# Tuning an antibody against Immunity protein 8

The target is Immunity protein 8 from Ruminococcus, or possibly one domain of it: MDVILPFSFEEIDLGSGRLMFYMNSCDEDSSLLAHIEYPDNFDIMVEHHDEKIFTATLYWGIMDHCPPVAVFRAGDIALLKKALSECIKRAEREVEEKRFSYYGKLWDTDYIEVK

The starting binder is an antibody Fv: VH: EVQLVESGGGLIQPGGSLRLSCAASGLTIDDDPMSWVRQAPGKGLEWVSVITKLGNTYYADSVKGRFTISRDNSKNTLYLQMNSLRAEDTAVYYCARLDEPDVSWGQGTLVTVSS VL: DIQMTQSPSSLSASVGDRVTITCQASQDIITALNWYQQKPGKAPKLLIYDATSLQTGVPSRFSGSGSGTDFTFTISSLQPEDIATYYCQQVLSPSPTFGQGTRLEIK

The two are predicted to dock like this:
Amino acid sequence: MDVILPFSFEEIDLGSGRLMFYMNSCDEDSSLLAHIEYPDNFDIMVEHHDEKIFTATLYWGIMDHCPPVAVFRAGDIALLKKALSECIKRAEREVEEKRFSYYGKLWDTDYIEVK
Amino acid sequence: EVQLVESGGGLIQPGGSLRLSCAASGLTIDDDPMSWVRQAPGKGLEWVSVITKLGNTYYADSVKGRFTISRDNSKNTLYLQMNSLRAEDTAVYYCARLDEPDVSWGQGTLVTVSS
Amino acid sequence: DIQMTQSPSSLSASVGDRVTITCQASQDIITALNWYQQKPGKAPKLLIYDATSLQTGVPSRFSGSGSGTDFTFTISSLQPEDIATYYCQQVLSPSPTFGQGTRLEIK
């Protein structure tokens, strides 16, 4: 069953981000919906996990070796745009703070349920 | 002035247990990641364990399952509980704050594991 | 864990010489690398962070370069007080491993 997002990634204000990959629809098996690249090795991954669960996840560094910085979970597709917007605001804050190098403070993950 | 003072080292038989303490002053123990690093006599530095700001813990493979890092914020003190000690655990144990550029080290406490 | 390999394991140089130590990571660590100096009987001291940034109060003869997997630490003109063991440490991951160290002696 295809999932059609209630927004287009092209319409989202990314701030300093660059949209590297996106899909405005997916099937039930699709997981990666978008990849947004930020300065200083920050990245946002927008993912579909199961029928109604979506995340926007902020990463720093190398995803295989660095824990995520923040995970914004949307339990409903109608909340995904809000989850992404909050993740983008967090990414912009981290880019500003990281501009002069910053290590171990990025090793913790904030988990946020978007309501 | 930042100070980190380790204590609790000593002579112990293989299979024994020790708890190391690192009392901090001039810094707050949960503001930044804290680490235990060891150095066997005449050898190099070996990372042992990390506790992040939010309390997530990480261990070197050589100590995983035997050592536990913890802290008591009310006492501003970091701990390393060492169980099932082996001869190869013999080292000077340092605690360190990982907050570039303000990385701080204690002076170390010696643990000797010998029959 | 990310493995850090330093070269050489030891070296001898004269006062005024340029000294170069290398550090190789087993995988990409961007610039998340620290350099430490440890003198006998002392705790390590941070010299360089984020691969190239000189810590406050560290003499300008010390420098660092590199990114990705290959990093270099340089003393432009060796001084007698630089006798020590030098270590690199990756800080990309919450498993911040060290290189094995380089012992520096003065001829």
């Amino acid at each position: 069953m295809d999932v059609i997002l209630p927004f287009s990634f092209e319409e989202i204000d990314l701030g300093s981000g660059r949209l590297m990959f996106y899909m405005n629809s997916c099937d039930e098996d699709s997981s990666l919906l978008a990849h947004i690249e930020y300065p200083d090795n920050f990245d946002i991954m927008v993912e579909h996990h199961d029928e109604k669960i979506f995340t926007a996840t902020l990463y720093w560094g190398i995803m295989d070796h660095c824990p995520p910085v923040a995970v914004f979970r949307a339990g409903d597709i109608a909340l995904l745009k809000k989850a992404l917007s909050e993740c983008i605001k967090r990414a912009e804050r981290e880019v500003e703070e990281k501009r002069f190098s910053y290590y171990g403070k990025l090793w913790d993950t904030d988990y946020i349920e978007v309501k | 002035e930042v100070q980190l003072v380790e204590s609790g080292g000593g002579l112990i038989q293989p299979g024994g247990s020790l708890r190391l303490s690192c009392a901090a002053s001039g810094l707050t123990i949960d503001d930044d990641p804290m680490s235990w690093v060891r150095q066997a006599p005449g050898k190099g530095l070996e990372w042992v364990s990390v506790i992040t700001k939010l309390g997530n813990t990480y261990y070197a493979d050589s100590v995983k399952g035997r050592f536990t890092i913890s802290r008591d914020n009310s006492k501003n003190t970091l701990y390393l509980q060492m169980n099932s000690l082996r001869a190869e655990d013999t080292a000077v144990y340092y605690c360190a704050r990982l907050d570039e550029p303000d990385v701080s080290w204690g002076q170390g406490t010696l643990v000797t594991v010998s029959s | 864990d990310i493995q850090m390999t330093q070269s050489p394991s030891s070296l001898s140089a004269s006062v005024g010489d340029r000294v170069t130590i290398t550090c190789q990571a087993s995988q990409d660590i961007i610039t998340a690398l620290n350099w430490y100096q440890q003198k006998p009987g002392k705790a390590p001291k941070l010299l360089i962070y984020d691969a190239t940034s000189l810590q406050t109060g560290v003499p300008s003869r010390f420098s660092g370069s590199g990114s990705g997997t290959d990093f270099t630490f340089t003393i432009s003109s060796l001084q007698p007080e630089d006798i020590a063991t030098y270590y690199c440490q990756q800080v990309l991951s919450p498993s911040p491993t060290f290189g094995q160290g380089t012992r520096l002696e003065i001829k």

The site is mostly loops, with target residues Trp60 to Pro67 on one side and Ser101 to Asp110 on the other. Binder residues are marked heavy or light, and unmarked residues are the target's. Numbering is sequential along each chain.

All structures and mutation effects here are computed predictions, not measurements. Each variant is compared with the baseline, the best design so far.

## Heavy P33D and K53R

Heavy Pro33 rests against Gly104 and Trp107, while the backbone of heavy Lys53 hydrogen-bonds to Asp108. How do aspartate and arginine fare here?

The predicted loss is large, with no reliable pose. A charge may sit badly against the tryptophan, though either mutation could be responsible.

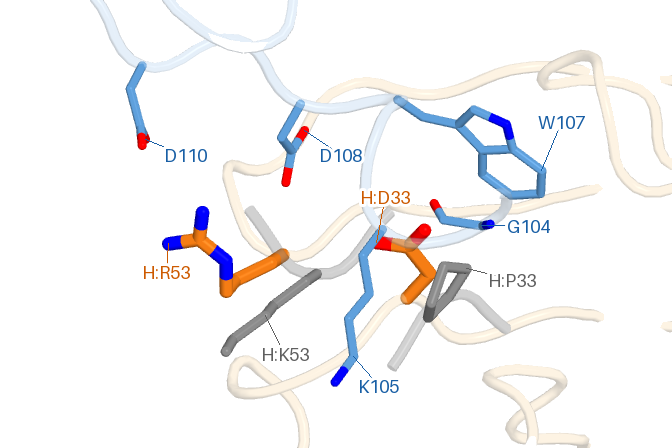
Heavy P33D and K53R near Gly104, Trp107 and Asp108, with old side chains gray, new ones orange and target residues blue. Throughout, dashed lines are the polar contacts of just the one model drawn; a bond that most other predictions lack is treated as absent in the text.

## Heavy V50L and T52Y

Heavy Val50 touches Trp107, and heavy Thr52 hydrogen-bonds to Asp108. Is there room for larger side chains?

This is a much poorer predicted binder, and its placement is uncertain. Tyrosine probably cannot reproduce threonine's short reach to Asp108.

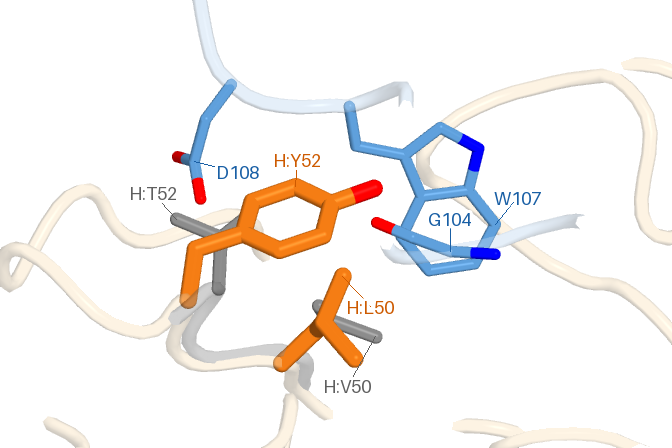
Heavy V50L and T52Y, overlaid on the baseline pose, near Trp107 and Asp108.

## Heavy D31E and N56Y

Heavy Asp31 has no steady contact, whereas heavy Asn56 hydrogen-bonds to Asp108. What do glutamate and tyrosine do?

The variant is predicted to bind far more weakly, without a dependable pose. Removing another small donor to Asp108 is a plausible cause.

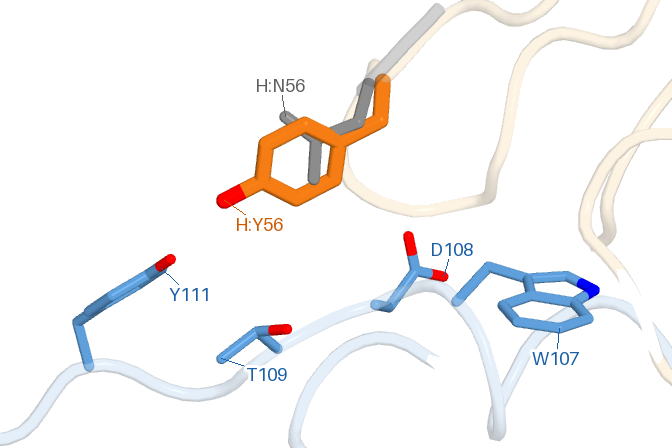
Heavy N56Y near Trp107, Asp108 and Thr109.

## Light N34T and P94F

Light Asn34 grazes Tyr103, and light Pro94 lies against Pro67 and Trp107. Do threonine and phenylalanine suit these spots?

The result is a predicted loss, and the pose is unresolved. Proline may supply a loop shape and compact fit that phenylalanine cannot.

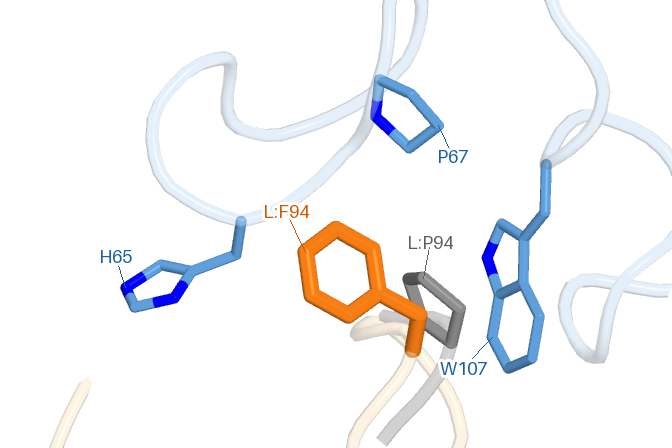
Light P94F near His65, Pro67 and Trp107.

## Heavy K53P and L54Y, light P96Q

Heavy Lys53 and heavy Leu54 both hydrogen-bond to Asp108 through their backbones, and light Pro96 touches Trp107. What follows from replacing all three?

A predicted gain makes this the baseline. Heavy Tyr54 keeps its backbone bond and adds a hydrogen bond to Asp110, perhaps outweighing the bond lost at heavy Pro53. Light Gln96 still touches Trp107. Elsewhere, light Ile2 meets His65 and heavy Val50 leaves Trp107.

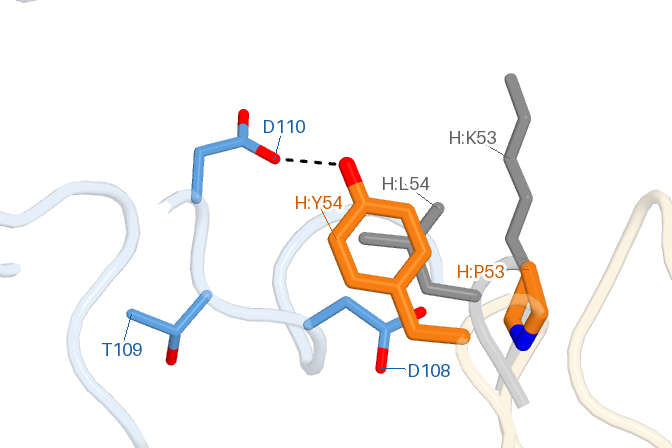
Heavy K53P and L54Y beside Asp108, Thr109 and Asp110.

## Heavy P33L and Y54F, light L92I

Heavy Pro33 contacts Gly104 and Trp107, heavy Tyr54 bonds to Asp110, and light Leu92 nestles among Trp60, Ile62 and Cys66. Can other hydrophobic residues stand in?

Predicted binding is far weaker, and no trustworthy pose emerges. Phenylalanine lacks the hydroxyl for Asp110, and isoleucine's earlier branch may fit poorly.

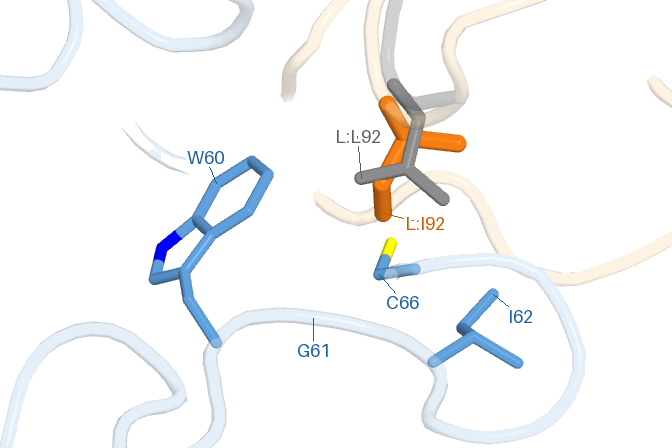
Light L92I among Trp60, Gly61, Ile62 and Cys66.

## Heavy P101N, light D28Y and S93N

Heavy Pro101 touches Tyr102, light Asp28 brushes Ile62, and light Ser93 lies against His65. How does this trio of mutations compare?

Predicted binding is essentially unchanged, so the baseline stays. Light Asn93 bonds to the His65 backbone, heavy Asn101 loses Tyr102, and light Tyr28 remains marginal. At Lys105, a backbone bond from heavy Asp31 replaces heavy Asp99's salt bridge. These trades may cancel.

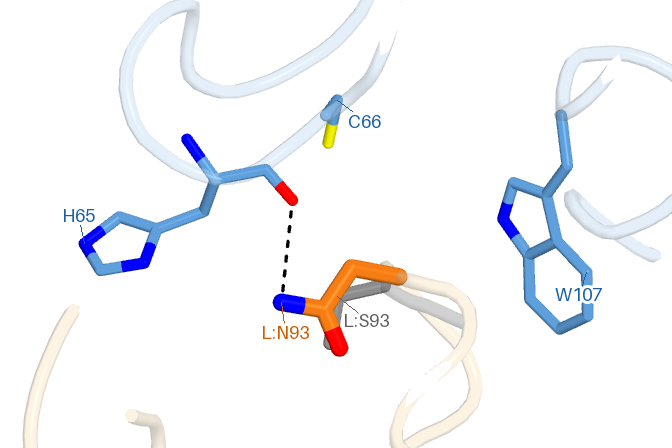
Light S93N near His65, Cys66 and Trp107.

## Heavy P101T, light I30L and N34V

Heavy Pro101 contacts Tyr102, light Ile30 contacts Asn41, and light Asn34 now has no steady partner. What happens with threonine, leucine and valine?

This better predicted binder becomes the baseline. Heavy Thr101 keeps Tyr102, and light Leu30 also reaches Trp60 and Gly61. Light Val34 and heavy Leu98 meet Tyr103, which forms a backbone-to-backbone bond with heavy Glu100. Better-covered aromatic rings probably outweigh the loss of heavy Asp99's salt bridge.

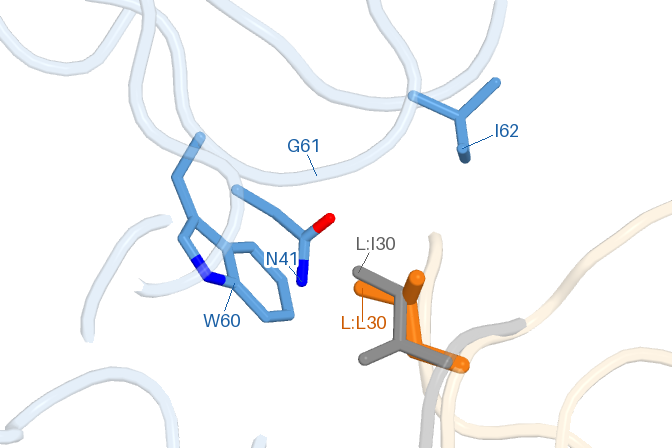
Light I30L beside Asn41, Trp60, Gly61 and Ile62.

## Heavy E100M, light A32F and L33K

Heavy Glu100 touches Tyr102 and bonds to the Tyr103 backbone, while light Ala32 and light Leu33 lack steady contacts. Will methionine, phenylalanine and lysine find partners?

The variant shows a large predicted loss and no convincing pose. Phenylalanine may be too bulky, and lysine may disturb a position that usually faces the antibody's core.

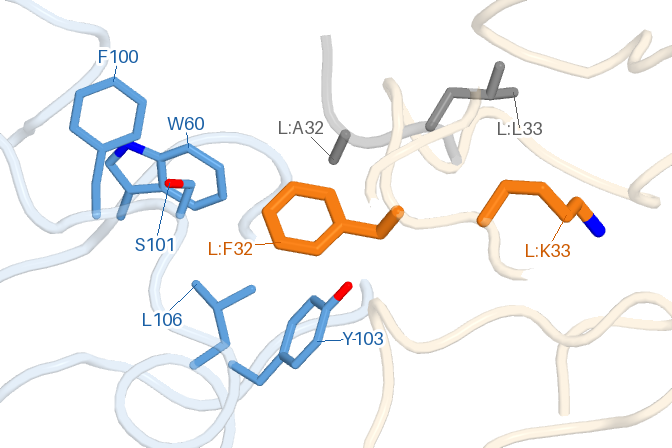
Light A32F and L33K near Trp60, Ser101 and Tyr103.

## Heavy P53D, light L92F

Heavy Pro53 only skims Asp108, and light Leu92 contacts Trp60, Ile62 and Cys66. What do an acid and a ring bring?

They yield a much poorer predicted binder. Heavy Asp53 forms a salt bridge with Lys105 but sits near Asp108, which likely repels it. Light Phe92 loses Ile62, and heavy Glu100's backbone bond disappears.

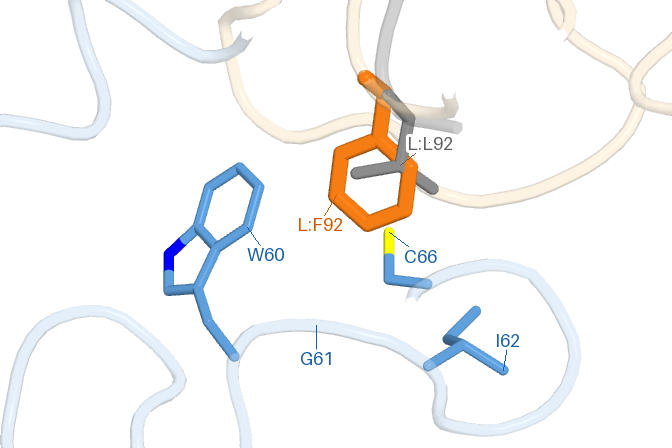
Light L92F among Trp60, Gly61, Ile62 and Cys66.

## Light A32V and V91M

Light Ala32 has no steady contact, and light Val91 touches Tyr103. Does modest growth help or hinder?

The pair is predicted to bind more tightly and is carried forward. Light Val32 reaches both Trp60 and Tyr103, while light Met91 stays against Tyr103. Valine seems to fill space that the earlier phenylalanine may have overfilled, though methionine could share the credit.

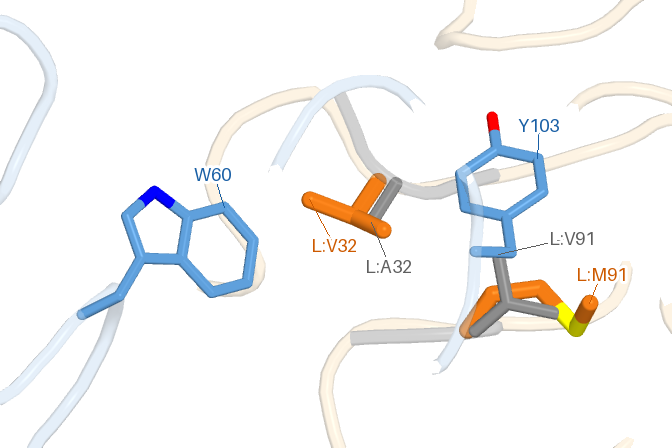
Light A32V and V91M beside Trp60 and Tyr103.

## Heavy D32Y, light Y49I and L92W

Heavy Asp32 forms a salt bridge with Lys105, light Tyr49 lies against Tyr103, and light Leu92 contacts Trp60, Ile62 and Cys66. How does redistributing aromatic rings play out?

A large predicted loss follows. The salt bridge vanishes, light Ile49 leaves Tyr103, and light Trp92 trades Ile62 for Gly61. Heavy Glu100 and light Pro94 also shed contacts, suggesting a wider shift.

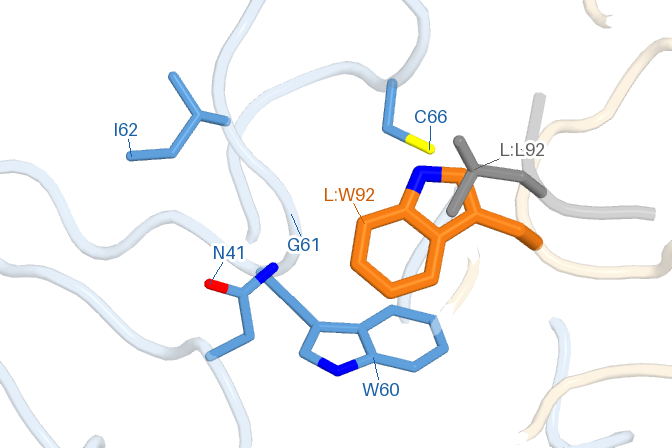
Light L92W near Trp60, Gly61, Ile62 and Cys66.

## Heavy I29V, light Q55H

Neither heavy Ile29 nor light Gln55 steadily touches the target. Do mutations here matter?

The variant is predicted to bind more weakly. Neither new residue makes steady contact, so the contacts offer no explanation.

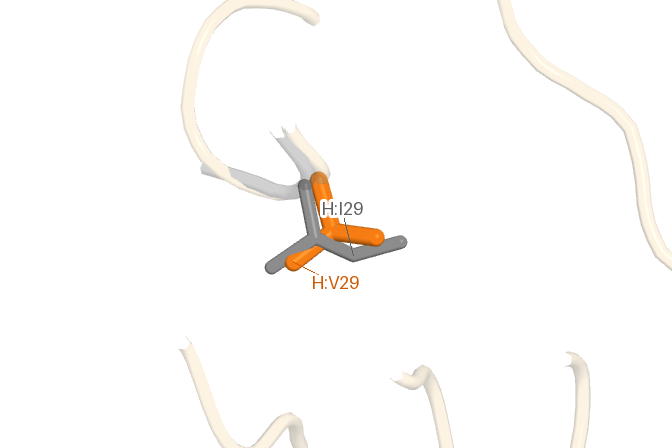
Heavy I29V, with no target residue close enough to draw.

## Heavy Y54F, light S93R and P94L

Heavy Tyr54 bonds to Asp110, light Ser93 touches His65, and light Pro94 meets Pro67 and Trp107. Can phenylalanine, arginine and leucine take over?

The predicted loss is large, leaving the pose uncertain. Removing the hydroxyl and replacing the proline each featured in earlier losses, so both are suspects.

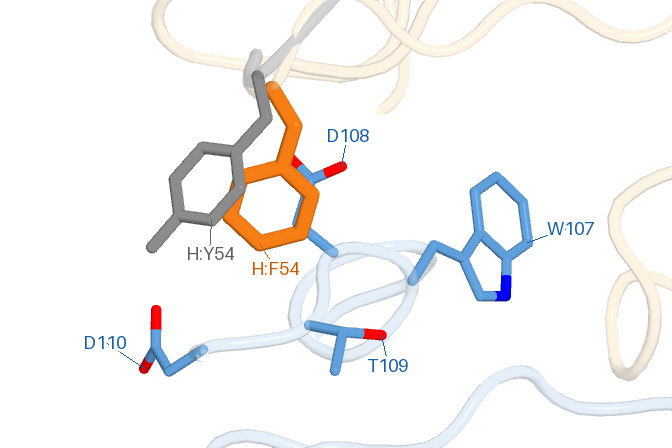
Heavy Y54F, overlaid on the baseline pose, near Asp108 and Asp110.

## Heavy D30S, light Q55H

Heavy Asp30, like light Gln55, has no steady target contact. What does this pairing do?

It gives a poorer predicted binder, with no new contacts to explain why. Light Q55H recurs from an earlier loss, hinting at an indirect cost, but is never tested alone.

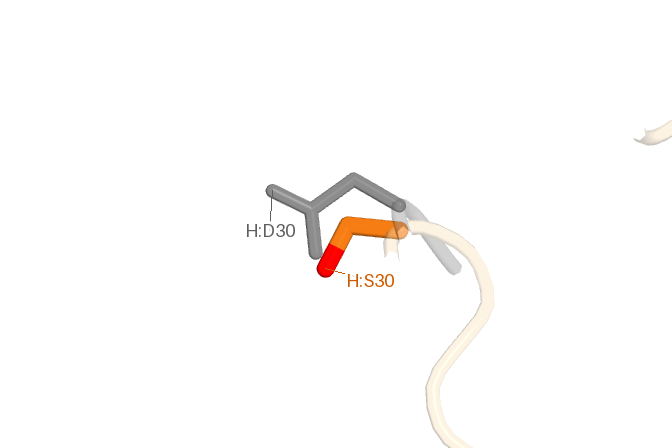
Heavy D30S, with no target residue near enough to show.

## Heavy T52I, light D28S and S93Q

Heavy Thr52 bonds to Asp108, light Asp28 touches Ile62, and light Ser93 touches His65. How do isoleucine, serine and glutamine compare?

Predicted binding is much weaker. Heavy Ile52 touches Trp107 and Asp108 but cannot donate the side-chain hydrogen bond, a likely cost. Light Gln93 bonds to the His65 backbone, while light Ser28 eases off Ile62 and light Ile2 leaves His65.

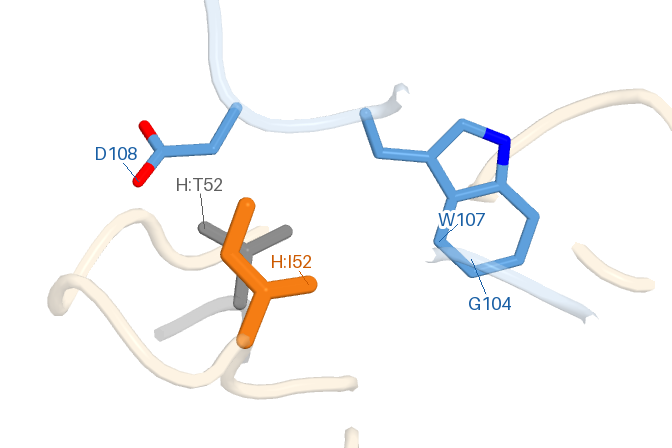
Heavy T52I near Gly104, Trp107 and Asp108.

## The resulting design

The best design carries heavy K53P, L54Y and P101T with light I30L, A32V, N34V, V91M and P96Q. It is a far better predicted binder than the start, with a confidently modelled interface.

Its sequence is: VH: EVQLVESGGGLIQPGGSLRLSCAASGLTIDDDPMSWVRQAPGKGLEWVSVITPYGNTYYADSVKGRFTISRDNSKNTLYLQMNSLRAEDTAVYYCARLDETDVSWGQGTLVTVSS VL: DIQMTQSPSSLSASVGDRVTITCQASQDILTVLVWYQQKPGKAPKLLIYDATSLQTGVPSRFSGSGSGTDFTFTISSLQPEDIATYYCQQMLSPSQTFGQGTRLEIK

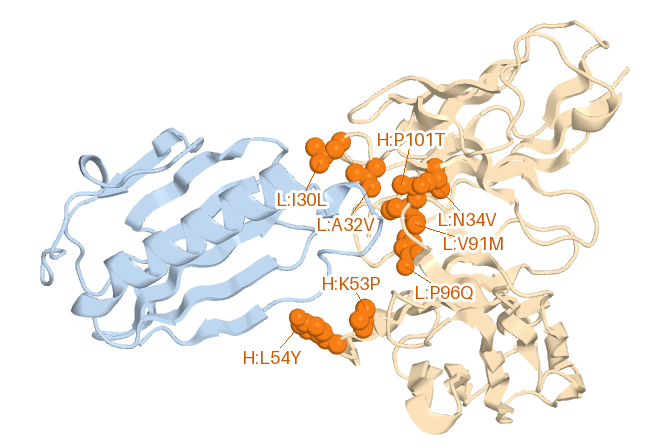
The final complex, with the target pale blue, the binder pale orange and mutated side chains as orange spheres.

## What this target wants

Because mutations came in groups, individual preferences are inferences. The predictions favor small hydrogen-bond donors at Asp108, namely heavy Thr52 and heavy Asn56. They also favor heavy Tyr54's hydroxyl for Asp110 and heavy Asp32's charge for Lys105.

Around Trp60, Ile62 and Tyr103, they favor moderate aliphatic side chains: light Leu30, light Val32, light Val34, light Met91 and light Leu92. Light Tyr49 and heavy Glu100's backbone bond complete the hold on Tyr103. Trp107 is best served by compact heavy Pro33 and light Pro94, with heavy Leu98 alongside.

The predictions argue against an acid beside Asp108, bulky rings at light positions 32, 92 and 94, and replacing those prolines or hydrogen-bond donors. Even residues away from the interface, such as light Gln55, may not be free to change.